A binder for this site on a HEPN domain-containing protein faced a mixed chemical problem. Aromatic and aliphatic side chains lay beside charged residues and loops with exposed backbone. Covering such a surface means burying its greasy parts while giving its polar groups something in return for the water they lose.

The target sequence was: MKEPKNSLYPEDWKKKARRDWERVKRNLRDQDAEAAGYFLQQALEKYLKAYLLQHGWRLKKIHTLHTLLEDAIGYDKVLESFYDLCERVSGYYFTERYPSLIEEELTTEDIEKDLIEAEDLIEVLHGEDK

The starting design, a helical minibinder of 93 residues, was: GEEEQREIIEQANDLTADLKEMAEEYKNAAVRAAMLERLDEIQALVDRLMAGDFSGDVRAGLEETEEKVESLDLPKSMKKQFLKILKKAKQLV

All structures and effects described here were computed rather than measured, with each outcome resting on how a structure prediction model scored the interface.

The first variant carried D14Y in the binder's first helix, where D14 lay against target Y98 and hydrogen bonded to it through the backbone. It scored level with the start, which remained the running best. Tyrosine kept both contacts, suggesting that neither depended on the aspartate's charge.

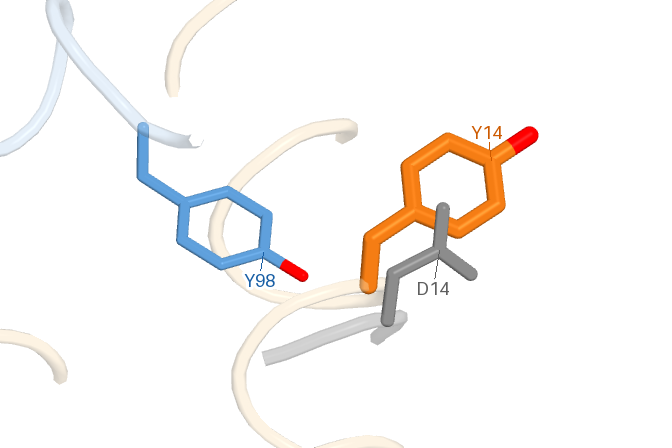
D14Y beside target Y98, with the old side chain in gray, the new one in orange and the target in blue. Only one of the repeated predictions is pictured each time, with dashes for its possible hydrogen bonds; the text goes by what most predictions agree on, which may be fewer bonds.

S71Q changed a serine in the third helix that had no lasting contact with the target. The mutation was predicted to be harmless but no help, and was not kept. Glutamine found no steady partner either, probably because the position lay outside the interface.

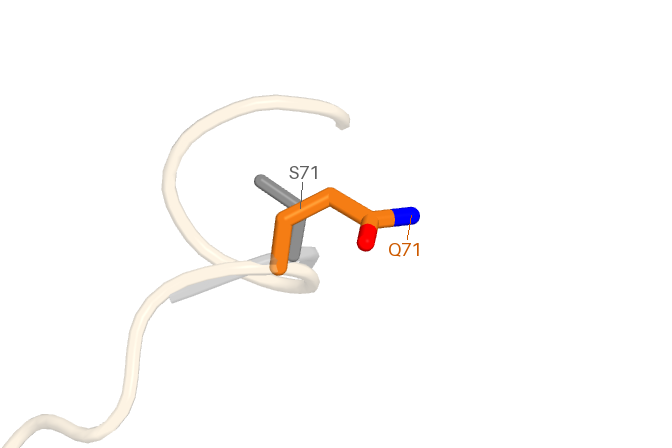
S71Q, with no target residue near enough to draw.

Q11V and E25Q came together in the first helix. Q11 had rested on target Y98, S100 and L101 and hydrogen bonded to the S100 backbone. E25 had touched target I62 and hydrogen bonded to the backbone of H63 and T64, as well as the T64 side chain. The pair was predicted to weaken binding, and the variant could not be placed reliably on the target. Valine has no side-chain hydrogen bonding, and glutamine lacks the charge that makes glutamate a strong acceptor, so either mutation could have been responsible.

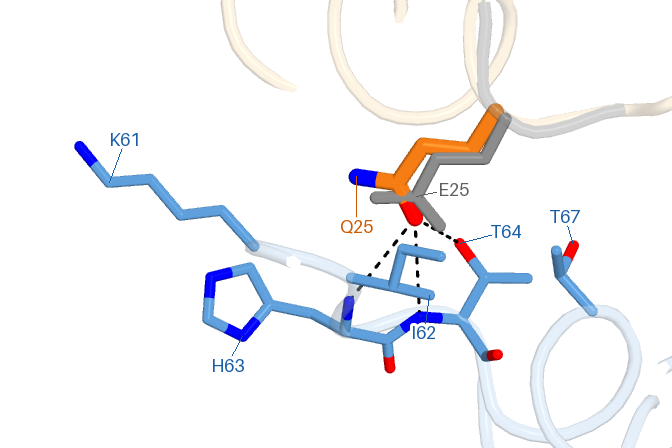
E25Q with target K61, I62, H63, T64 and T67.

L15M altered a first-helix leucine nestled against target F94, Y98 and L101. This variant scored above the start and became the running best. Methionine kept those neighbors and also reached target I102, so its longer, flexible chain may have followed the hydrophobic surface more closely. Elsewhere, binder D18 gained a hydrogen bond to target Y93, and binder I8 and S77 met target S100 and E87, respectively.

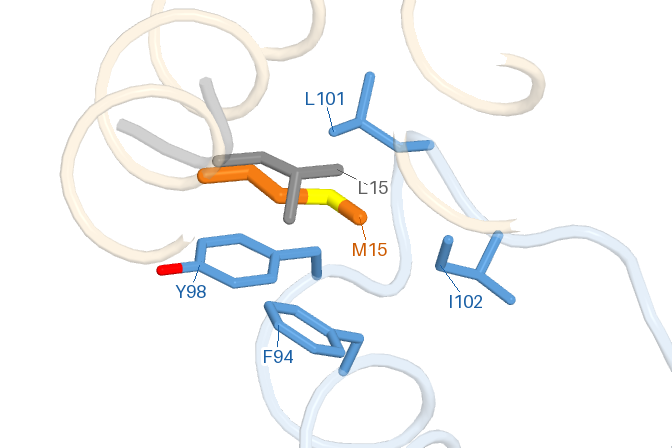
L15M among target F94, Y98, L101 and I102.

N28D, in a binder loop, was paired with K68E in the third helix. Neither original residue engaged the target steadily. The modelled interaction was essentially unchanged, and the running best stood. The new residues also stayed clear of the target, which may explain why the added negative charge mattered so little.

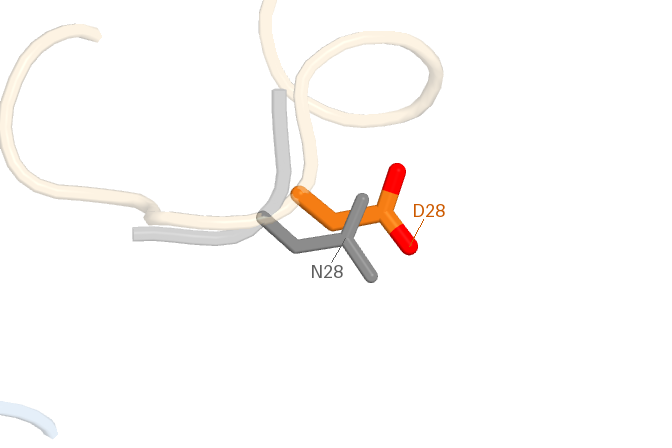
N28D, with no target residue in drawing range.

M15W put tryptophan where the methionine touched target F94, Y98, L101 and I102. The modelled interaction got much weaker, so methionine stayed. Tryptophan touched the same residues, but binder D18 and M22 lost their contacts with target Y93, and binder I8 left target S100. Although contacts formed elsewhere, the bulky ring probably disturbed how the helix sat.

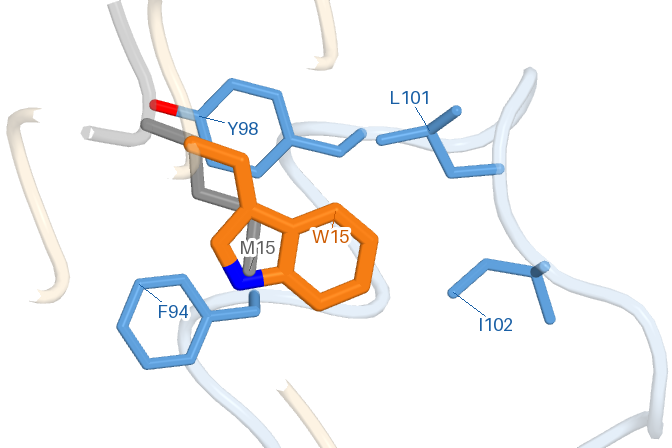
M15W among target F94, Y98, L101 and I102.

The next variant combined M22F in the first helix with K88R in the fourth. M22 had leaned on target Y93 and F94, while K88 touched target L101 and formed a salt bridge with E103. The combination was predicted to strengthen binding, and both mutations joined L15M in the running best. F22 extended its contacts to target H63, T64 and S90. R88 stayed on L101 and traded the salt bridge for a hydrogen bond to the target's S100 backbone. The gain could have come from broader packing, the new bond, or both.

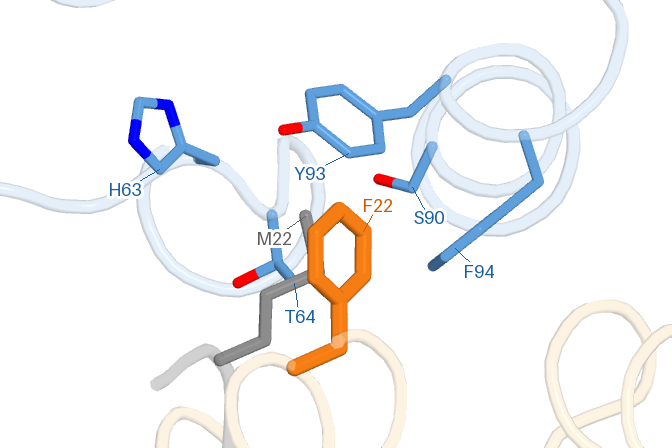
M22F with target H63, T64, S90, Y93 and F94.

F22R then replaced that phenylalanine, alongside K84H in the fourth helix, where K84 was touching target L101 and forming a salt bridge with E103. This variant was expected to be a stronger binder, and both mutations were carried forward. R22 retained contact with target H63, Y93 and F94, H84 settled against I102, and binder D18 regained a hydrogen bond to Y93 that had disappeared in the previous variant. Arginine's long chain and flat tip can lie against aromatic rings while tolerating water, which may have suited this spot, but its contribution could not be separated from the histidine's.

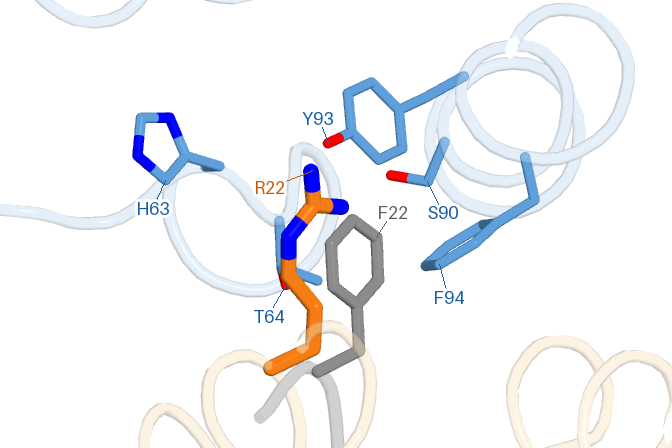
F22R with target H63, T64, S90, Y93 and F94.

Y26K changed a loop tyrosine that lay against target H66 and hydrogen bonded to it. The variant scored about even with the running best and was set aside. Lysine only grazed target T67, while binder E21 picked up a salt bridge to target K61. Either the H66 contact was worth little, or changes elsewhere made up for it.

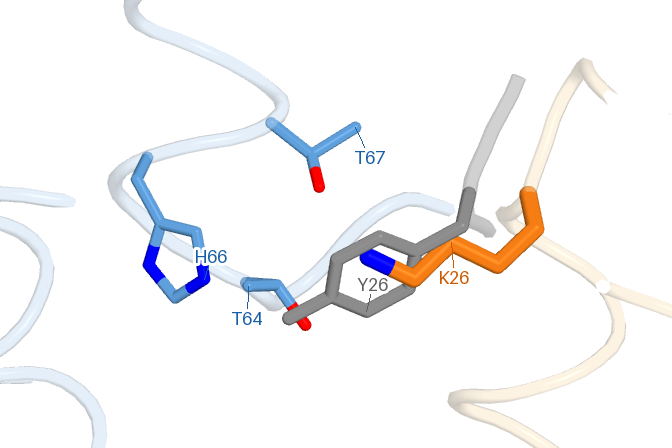
Y26K near target T64, H66 and T67.

E25R and K80Y replaced the glutamate that bonded to the target's H63 and T64 and a fourth-helix lysine that paired with target E104. The variant scored far below the running best, with no dependable bound arrangement to inspect. Arginine cannot accept hydrogen bonds as glutamate does, and tyrosine cannot form a salt bridge, so both mutations were plausible causes.

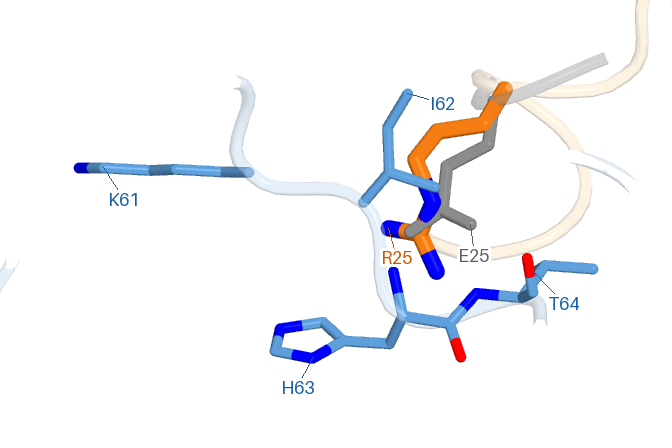
E25R with target K61, I62, H63 and T64, the variant overlaid on the earlier design's pose.

S77A removed the hydroxyl from a fourth-helix serine that touched target E87 and made a backbone hydrogen bond to it. Predicted binding hardly moved, and serine was retained. Alanine still touched E87 but lost the hydrogen bond, which suggested that the bond contributed little.

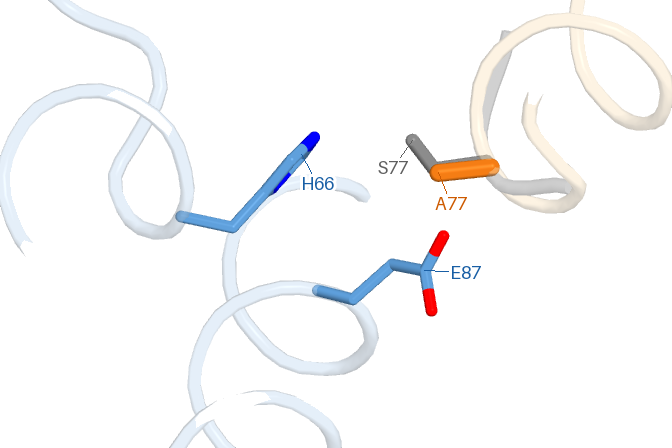
S77A near target H66 and E87.

H84M exchanged the histidine resting on target I102 for methionine. It was predicted to be neutral, leaving the running best in place. M84 reached both L101 and I102, while binder K80 lost its salt bridge to target E104. The position seemed able to cover this hydrophobic edge with either side chain.

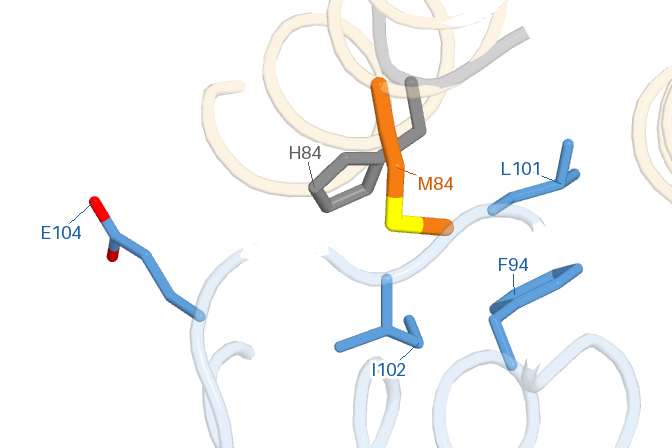
H84M with target F94, L101, I102 and E104.

Q11W and E25M changed the binder residues that hydrogen bonded to the target backbone at S100 and at H63 and T64, respectively. Together they were predicted to be very harmful, and the binder's placement became uncertain. A likely explanation was that these largely nonpolar side chains left backbone groups without partners, though tryptophan's bulk may also have interfered.

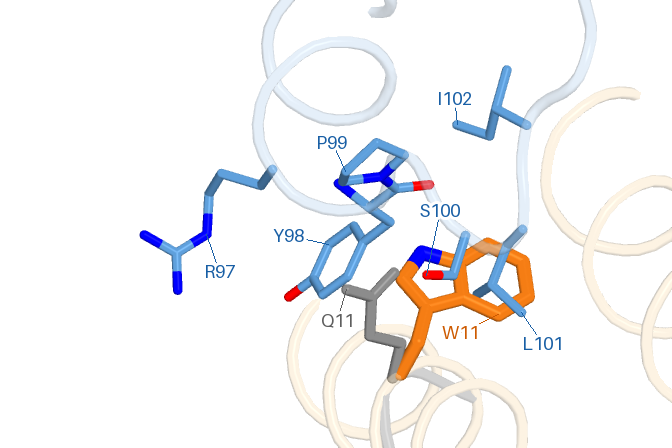
Q11W beside target residues R97 through I102, the variant overlaid on the earlier design's pose.

Q11K and E25I substituted lysine and isoleucine for the same backbone-binding pair. This variant was expected to be a much weaker binder than the running best, and it gave no trustworthy complex. Lysine is polar but differs from glutamine in reach and charge, and an isoleucine side chain cannot hydrogen bond at all. Either mismatch might have loosened the hold on the target's loops.

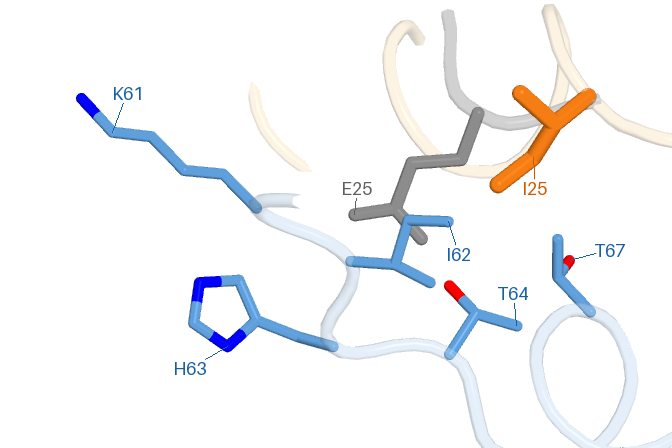
E25I with target K61, I62, H63, T64 and T67.

D14Y returned, this time with R88W. In the running best, D14 only brushed target Y98, while R88 lay on L101 and bonded to the S100 backbone. The variant scored below the running best. Y14 made a backbone hydrogen bond to Y98 and W88 still touched L101, but the hydrogen bonds to target S100 from binder positions 7, 11 and 88 were gone. Since D14Y alone had been neutral, R88W was the likelier cause, although that earlier comparison used a different background.

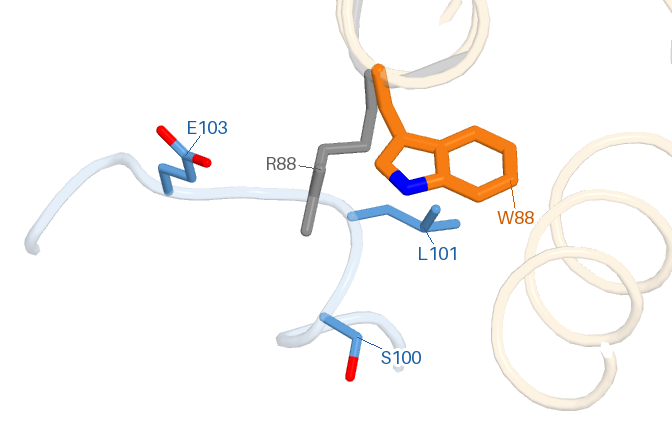
R88W beside target S100, L101 and E103.

Q11Y and M15K altered neighboring turns of the first helix, where Q11 held the target loop around S100 and M15 touched target F94, Y98 and L101. The pair was predicted to weaken binding greatly, leaving the complex too uncertain for its contacts to be read. Putting a charge against a hydrophobic patch was probably costly, and tyrosine may not have fitted where glutamine had bonded.

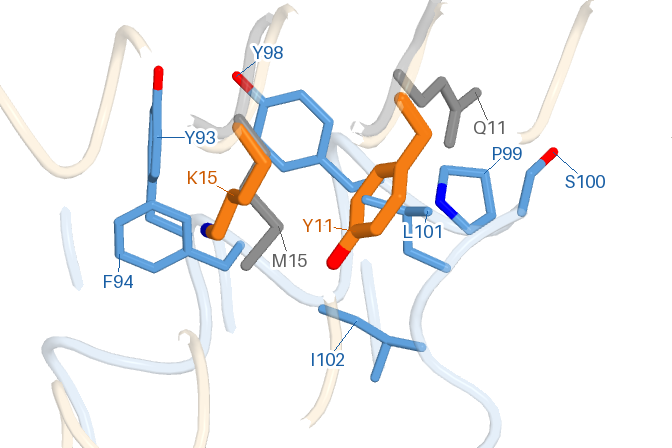
Q11Y and M15K with target Y93, F94 and Y98 through I102, the variant overlaid on the earlier design's pose.

The best design overall differed from the start by L15M, M22R, K84H and K88R. It scored far above the starting design, and its interface was predicted with confidence.

Its sequence was: GEEEQREIIEQANDMTADLKERAEEYKNAAVRAAMLERLDEIQALVDRLMAGDFSGDVRAGLEETEEKVESLDLPKSMKKQFLHILKRAKQLV

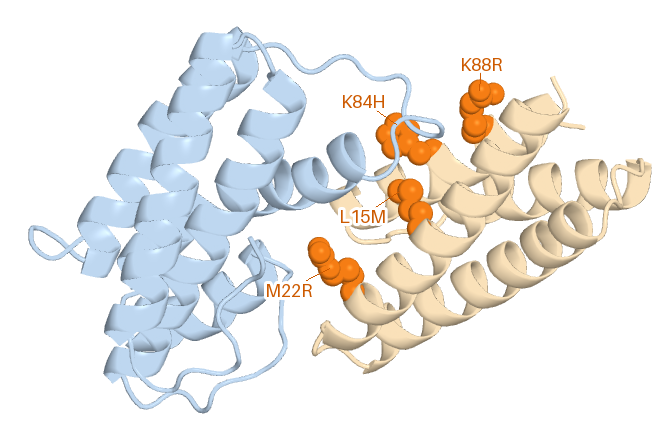
The final complex, with the target in pale blue, the binder in pale orange and the side chains that differ from the start as orange spheres.

The predictions favored a binder whose first helix covered the target's hydrophobic patch at F94, Y98 and L101, with a polar anchor on either side. At binder position 15, flexible methionine scored above leucine and far above tryptophan, and A12 and L19 added hydrophobic contact nearby. The apparent anchors were Q11, bonded to the target backbone at S100, and E25, bonded to it at H63 and T64. Every variant that changed either scored lower, though neither was changed alone. Between them, binder D18 linked target Y93, R97 and Y98, a role that no mutation tested.

Around that core, the predictions favored arginine at binder position 22 together with histidine at 84, where methionine did about as well, and arginine at 88 within reach of the target's S100 backbone. Binder positions 14, 26, 28, 68, 71 and 77 tolerated the substitutions tried. The changes to avoid, as far as these modelled results could show, were a bulky ring at 15, probably a charge at 15 or tryptophan at 88, and replacements at 11 and 25 that gave up the hydrogen bonds to the target's loops.